Target: NOP2/Sun RNA methyltransferase 5 (Boreoeutheria), possibly a single domain of it: MALYAAAAAVLAGVESRQGSIKGLVYASSFQNVKQLYALVCETQRYSAVLDSVIASAGLLRAEKQLRPHLAKVLVYELLLGRGFRGGGGRWKPSSCW

Starting nanobody, numbered sequentially along the chain: QVQLVESGGGLVQAGGSLRLSCVVSGSISSSKRYGWYRQAPGKQRELVAAISNDDDEYYVDSVKGRFTISKDNAKKTVYLQMNSLKPEDTADYFCNLHLSGFVGGSVWGQGTQVTVSS

Predicted starting complex, target first:
Amino acid sequence: MALYAAAAAVLAGVESRQGSIKGLVYASSFQNVKQLYALVCETQRYSAVLDSVIASAGLLRAEKQLRPHLAKVLVYELLLGRGFRGGGGRWKPSSCW
Amino acid sequence: QVQLVESGGGLVQAGGSLRLSCVVSGSISSSKRYGWYRQAPGKQRELVAAISNDDDEYYVDSVKGRFTISKDNAKKTVYLQMNSLKPEDTADYFCNLHLSGFVGGSVWGQGTQVTVSS
């Protein structure tokens, strides 16, 4: 959960114009900057799809304690980061440059 | 008890250079990332440069090509070489160390003032 919380914090900081993705990743308390950077970049890459899924499922109304950026990161991992149906492993996260 | 002590700040003319040093004292069980931050009067603290344990480097766009972060693990020291200084680089500069596996996560120095005159 530390990784996902850190990724959500980076996304929130970008939205609030606190810095670039890379700058906020390096300012983060999370140790593995490459892993964090990749997750943030992939979540942003699919941001429109993730927003649509979250809105259609009513997730933020159903889970009022769930922060919006954390929801986006978790839904990314659930839908795009999974390989548990046997075929999902072919899609790997790629880093932002 | 880990402590960071910055030095090397001062007054310099625009176009000049300074080298900041940050000496780490105390026991370090694991150290993953050093950073240099700066804070100008009335502004929020911003990350200027960082170097990871793997020697990956980050620079904010406004200093790329002018500033270089480096470290000397034997001396437990991190440096910021600042070249082609501009008046907008005037700020209090802080060293930061992010500690892996330690509650609290970060250690900060007290800062060193850099003033760039036009």

All structures and changes in binding were predicted computationally, and none was confirmed by experiment.

## Design 1

Y58→H + H98→K + S100→H changed CDR2 and CDR3 of the starting nanobody, whose placement on the target was too uncertain to assign contacts. The design ranked worse. Its placement was also unresolved, leaving the loss unexplained.

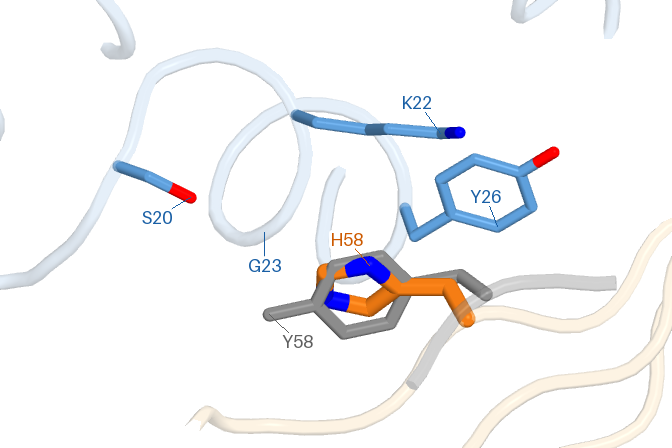
Y58→H near target K22, G23 and Y26, with the old side chain gray, the new one orange and target residues blue. These views use one predicted model apiece and draw its polar contacts as dashes; the text counts only contacts that most of the models share.

## Design 2

R33→K replaced a CDR1 arginine, with no assignable contacts, by a smaller cation. Predicted affinity was higher, and this design became the reference. The nanobody now had a defined pose, with K33 hydrogen-bonded to the backbone of target Y26 and S28 and resting against target Q31 and V33. A compact ammonium group may fit among these backbone carbonyls better than a broad guanidinium.

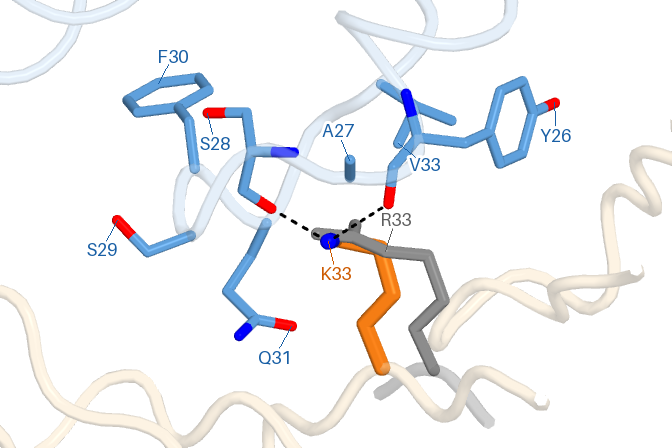
R33→K with target Y26, S28, Q31 and V33.

## Design 3

S31→P + A50→L + S100→L altered all three CDRs. Binder S31 grazed target Q31, S100 lay against it, and A50 contacted target Y26. The predicted loss was large. No reliable pose remained; leucine may have crowded target Y26, although the other edits could also have been responsible.

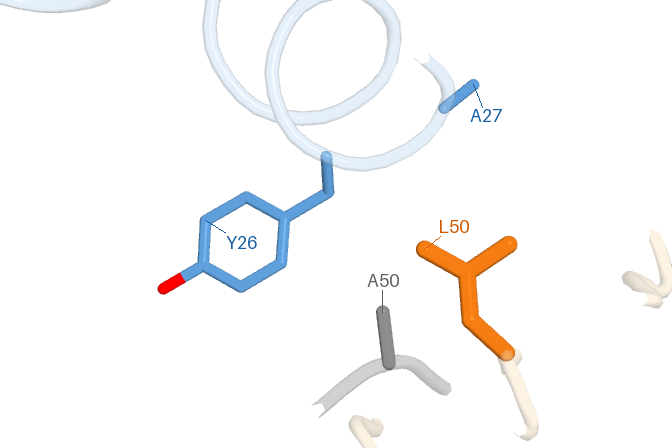
A50→L beside target Y26 and A27.

## Design 4

K33→Y + H98→M replaced the lysine bonded to the backbone of target Y26 and S28, and a CDR3 histidine that bonded to target A27 and Q31 and touched S28 and S29. The design ranked far worse. It could not be placed with confidence, plausibly because neither replacement could reproduce the side-chain bonds to the target backbone.

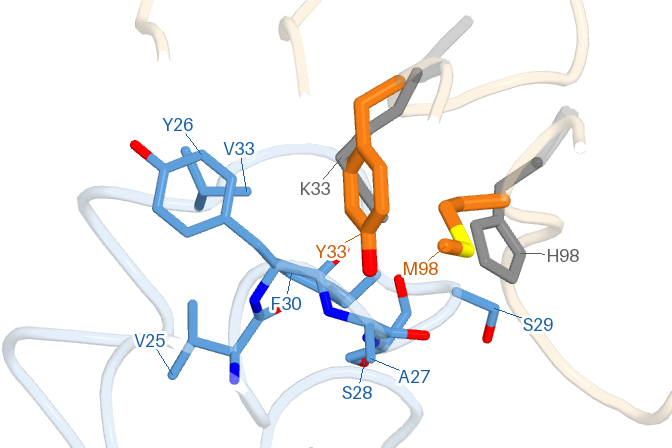
K33→Y + H98→M overlaid on the reference pose, near target Y26, A27, S28 and S29.

## Design 5

Y58→V removed a CDR2 ring that lay across target K22, G23 and Y26. This edit was predicted to destabilize the complex strongly. The pose became uncertain, suggesting that this reference depended on the tyrosine's broad contact with the target helix.

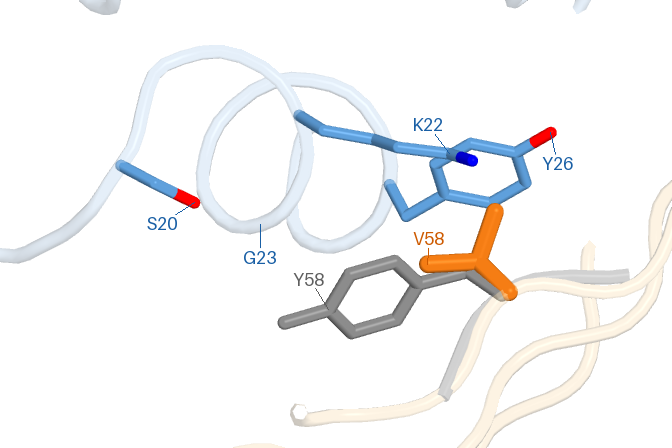
Y58→V overlaid on the reference pose, near target K22, G23 and Y26.

## Design 6

H98→F + L99→Y + S100→L enlarged three consecutive CDR3 residues. Binder H98 bonded to target A27 and Q31, L99 brushed Q31, and S100 rested on it. Predicted affinity was much lower. With no dependable pose, the cause was unclear, though bulkier, mostly nonpolar groups may have suited this polar target loop poorly.

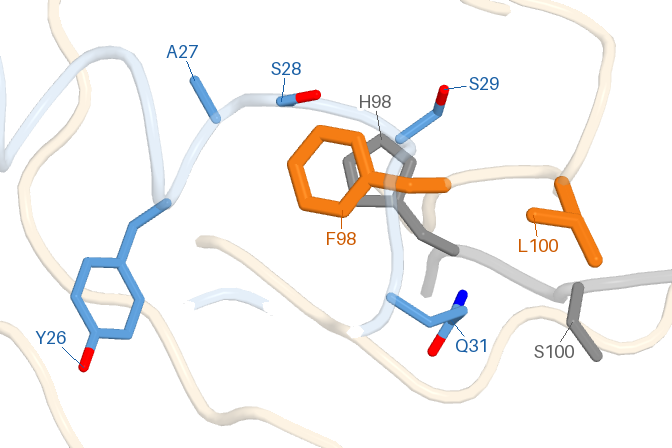
H98→F + S100→L near target A27, S28, S29 and Q31.

## Design 7

D56→V + E57→M neutralized two CDR2 acids. Binder D56 formed a salt bridge with target K34, whereas E57 only skimmed target Y26. The predicted effect was strongly negative. The binding mode was no longer defined, perhaps because valine gave up the ion pair without adding enough contact in return.

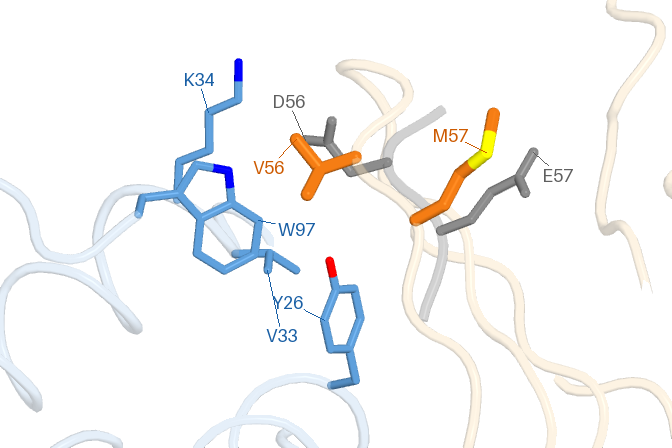
D56→V + E57→M near target Y26, V33, K34 and W97.

## Design 8

S52→F + S100→N replaced a CDR2 serine at the edge of target V33 and the CDR3 serine against target Q31. A large predicted loss followed. The nanobody had no settled position; the ring at 52 may have lacked room, but its effect was not isolated.

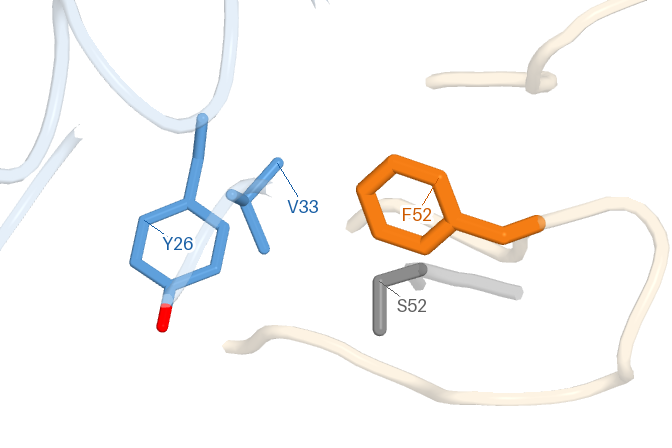
S52→F near target Y26 and V33.

## Design 9

S31→D + Y58→S + G104→P changed the binder tyrosine covering target K22, G23 and Y26, plus residues marginally touching target Q31 and S29, respectively. The design ranked far below the reference. New contacts could not be assigned. Removal of the ring probably contributed, and proline may also have constrained CDR3.

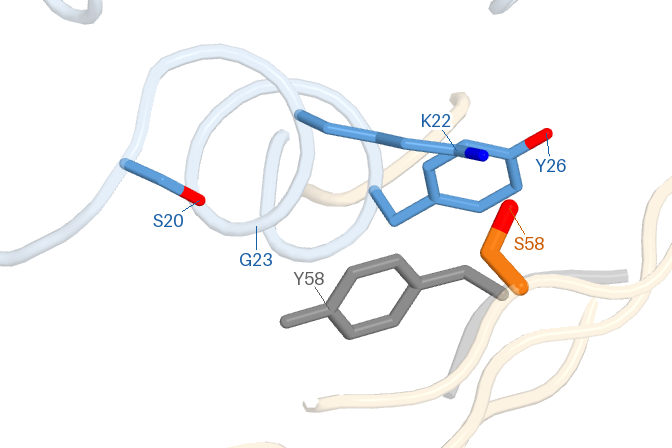
Y58→S overlaid on the reference pose, near target K22, G23 and Y26.

## Design 10

S52→Y alone put an aromatic ring where serine had lightly touched target V33. Predicted affinity fell sharply. The pose was lost, as in design 8, suggesting that the serine's slight contact did not mean there was space for a large side chain.

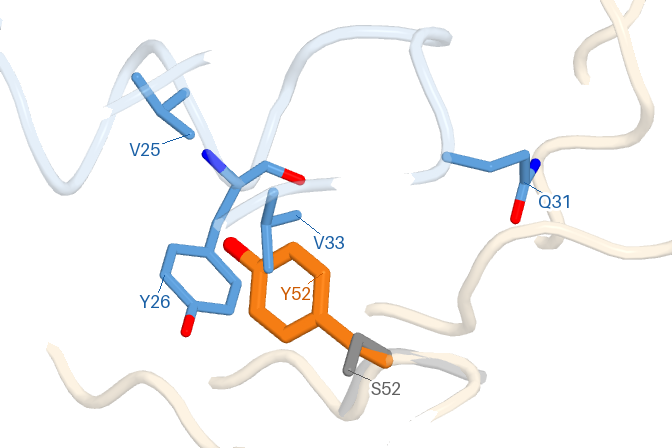
S52→Y overlaid on the reference pose, near target Y26, Q31 and V33.

## Design 11

Y58→F removed only the hydroxyl from the ring lying on target K22, G23 and Y26. The result was a predicted loss, though smaller than with valine. Placement was again uncertain. The retained ring may have softened the loss, but the tyrosine's contacts did not explain why its hydroxyl mattered.

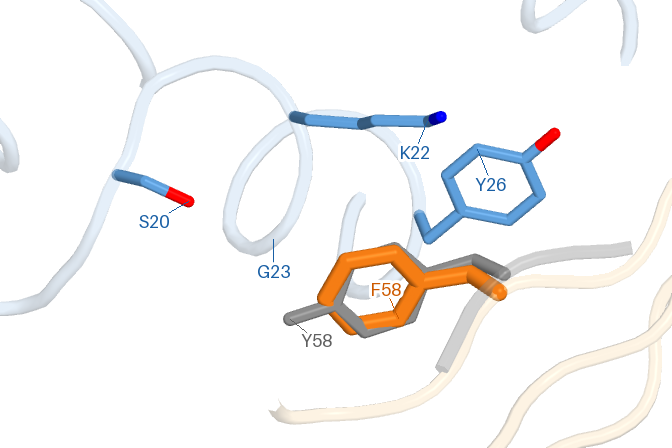
Y58→F near target K22, G23 and Y26.

## Design 12

S52→V + Y58→R + S100→E replaced binder residues touching target V33, the K22–Y26 stretch and Q31, respectively. The combination was predicted to destabilize the complex markedly. No credible pose emerged. Arginine would have removed the aromatic contact and brought positive charge near target K22, though neither effect was separable from the other edits.

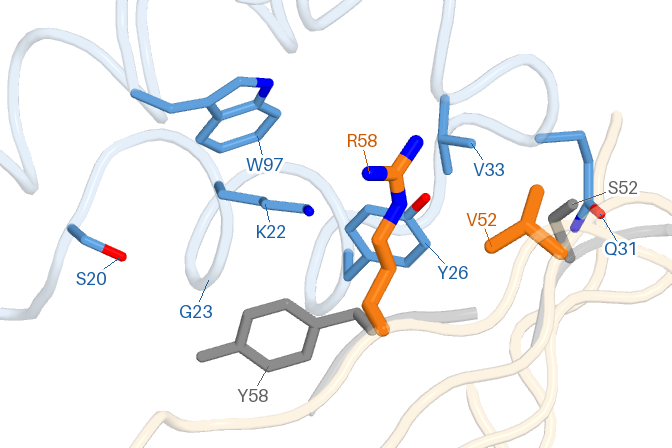
Y58→R + S52→V overlaid on the reference pose, near target K22, Y26 and V33.

## Design 13

S31→V + Y58→N changed the serine bordering target Q31 and the tyrosine spanning target K22, G23 and Y26. This pair ranked much worse. Its interface was unresolved, consistent with asparagine being too small to cover the same surface.

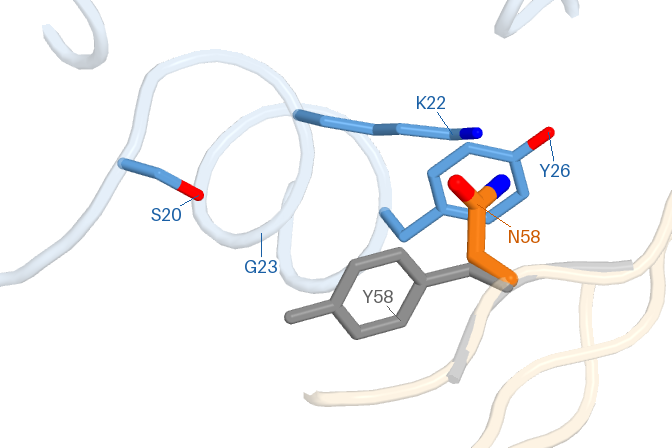
Y58→N overlaid on the reference pose, near target K22, G23 and Y26.

## Design 14

S31→Y + K33→I + Y58→H altered a slight contact with target Q31, the lysine bonded to target Y26 and S28, and the ring on the target helix. The predicted loss was substantial. The complex could not be modelled reliably; isoleucine's inability to donate side-chain hydrogen bonds was one likely factor.

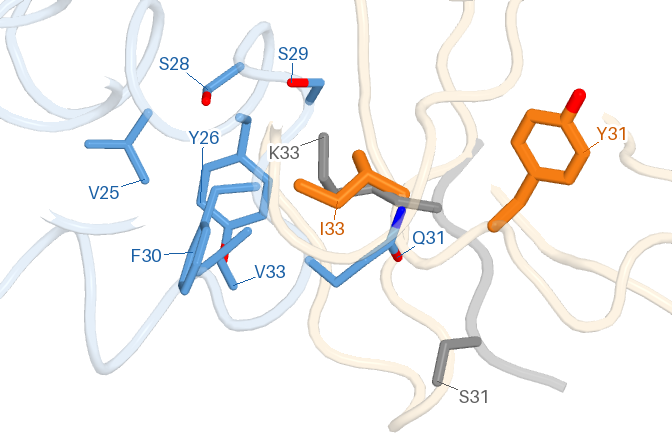
K33→I + S31→Y overlaid on the reference pose, near target Y26, S28 and Q31.

## Design 15

L99→F enlarged a CDR3 leucine that made only glancing contact with target Q31. The predicted effect was positive, and the edit was carried into a new reference. Binder F99 touched Q31 just as lightly, so the contacts did not account for the gain.

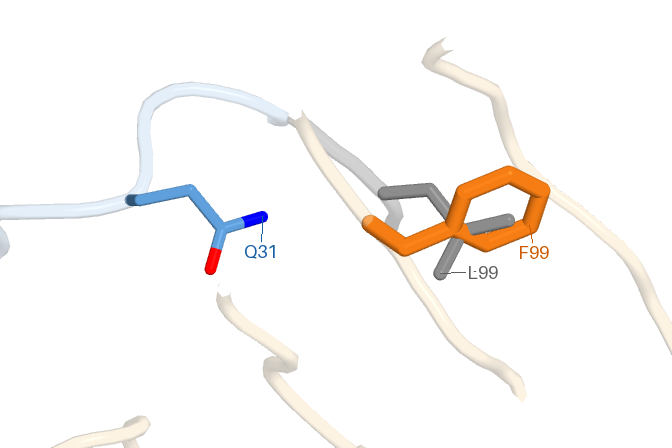
L99→F beside target Q31.

## Design 16

Y58→V was repeated in the reference containing F99, where the tyrosine still covered target K22, G23 and Y26. Predicted affinity was far lower. The pose again became indeterminate, suggesting that F99 did not offset the missing ring.

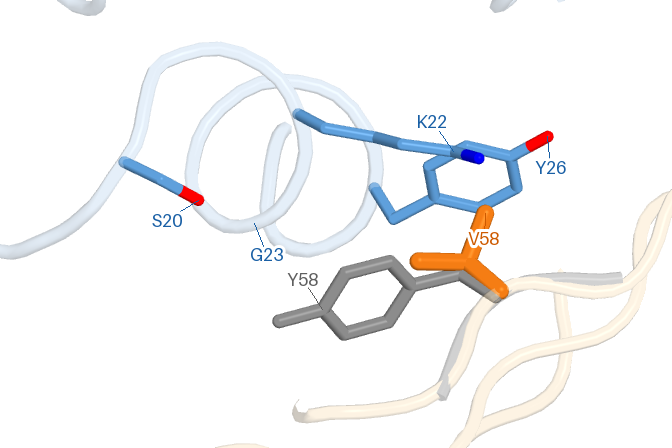
Y58→V overlaid on the reference pose, near target K22, G23 and Y26.

## Design 17

K32→Y + K33→Y + H98→Q replaced a CDR1 lysine grazing target Q31 and the two residues bonded to the backbone of target Y26, S28 and A27. The design ranked far worse. No firm pose was obtained, probably reflecting disruption of those bonds, and the individual effect of K32→Y remained unknown.

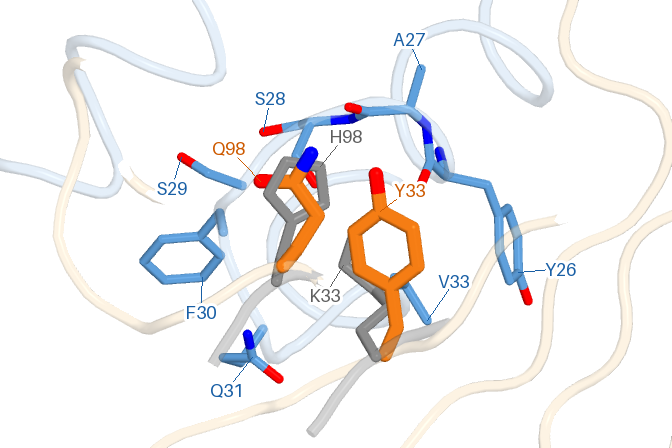
K33→Y + H98→Q overlaid on the reference pose, near target Y26, A27, S28 and S29.

## Design 18

D56→F + Y58→V + V103→T replaced the aspartate paired with target K34, the tyrosine on target K22, G23 and Y26, and a CDR3 valine with no persistent target contact. Together they gave a predicted gain and became the reference.

The pose shifted. Binder F56 nestled against target V33, K34, Y37 and W97, V58 touched only K22, and T103 made no lasting contact. Binder K33 gained contact with target Y26 and a bond to the F30 backbone, while the binder's G35 backbone bonded to Y26. Binder L47 lost target A27, and H98 lost target S29 and its bond to Q31.

Because Y58→V alone had been unfavorable, the accompanying edits evidently compensated. The likeliest explanation was that F56 reached a largely nonpolar patch, easing dependence on the ring at 58, although no design isolated this edit.

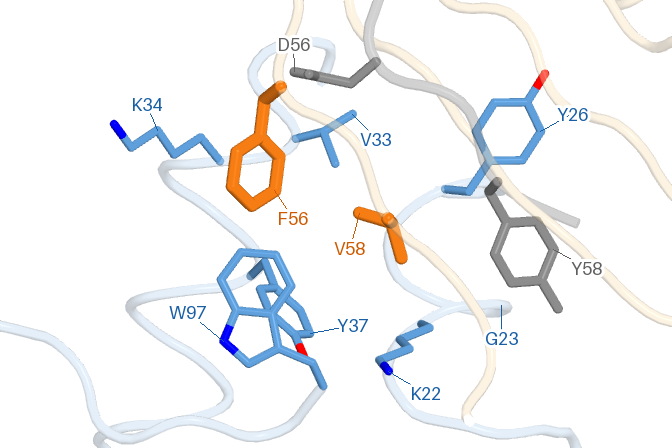
D56→F + Y58→V near target K22, Y26, V33, K34, Y37 and W97.

## Design 19

K32→Y + Y59→M replaced the lysine brushing target Q31 and a CDR2 tyrosine whose backbone bonded to target K22. The pair was predicted to stabilize the complex and was retained.

Binder Y32 lay against target Q31 and hydrogen-bonded to the S29 backbone, while M59 kept the bond to K22, which needed no particular side chain. Binder S100 gained contact with target Q31, but the bonds from K33 to target F30 and from F99 to target Q31 disappeared. Tyrosine's combination of ring and hydroxyl may have suited this loop, though the two edits were not tested separately.

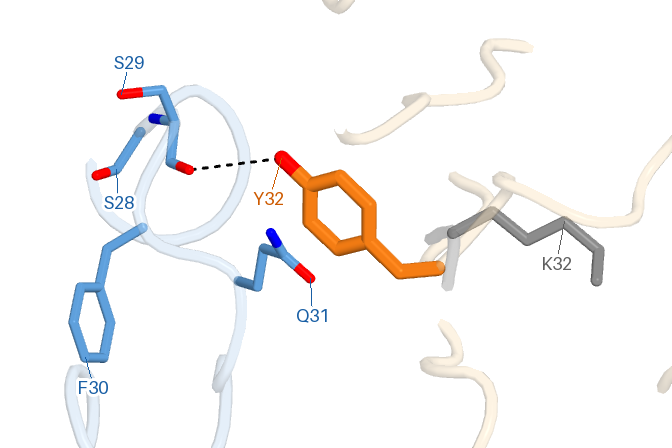
K32→Y beside target S28, S29, F30 and Q31.

## Final design and target preferences

Design 19 was the best overall, carrying K32→Y + R33→K + D56→F + Y58→V + Y59→M + L99→F + V103→T. It ranked far better than the start, with a moderately confident predicted interface.

Final sequence: QVQLVESGGGLVQAGGSLRLSCVVSGSISSSYKYGWYRQAPGKQRELVAAISNDDFEVMVDSVKGRFTISKDNAKKTVYLQMNSLKPEDTADYFCNLHFSGFTGGSVWGQGTQVTVSS

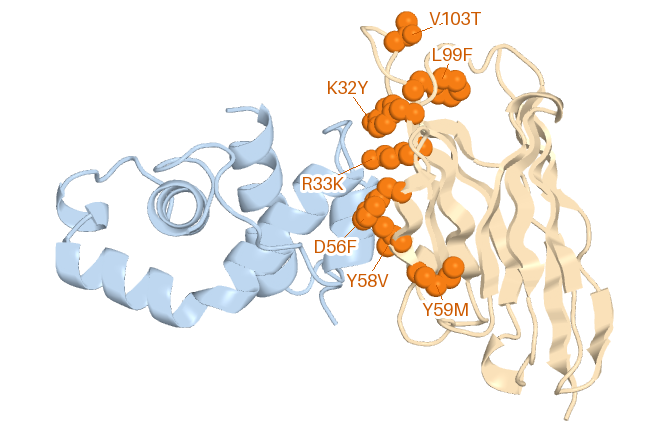
The final complex, with the target pale blue, the binder pale orange and side chains differing from the start as orange spheres.

The predictions favored a binder that surrounded target Y26, here with K33, Y37, L47, A50, N96 and H98, plus hydrogen bonds from G35 and N96. Along target Y26–Q31, they favored lysine at binder 33 and, less directly, tyrosine at 32 as partners for the backbone, with histidine at 98 and serine at 100 retained. Phenylalanine at 99 was preferred to leucine for unclear reasons.

On either side, the favored design placed an aromatic residue at binder 56 against target V33, K34 and Y37, and met target K22 with V58, the M59 backbone and a salt bridge from D61. Binder K64 remained near K22 as a possible source of repulsion.

The predictions argued against aromatic bulk at binder 52 and, from combined edits only, against enlarging A50 or replacing K33, H98 or S100. They also disfavored giving up Y58 without compensation, since valine there was accepted only alongside F56 and T103, in a shifted pose.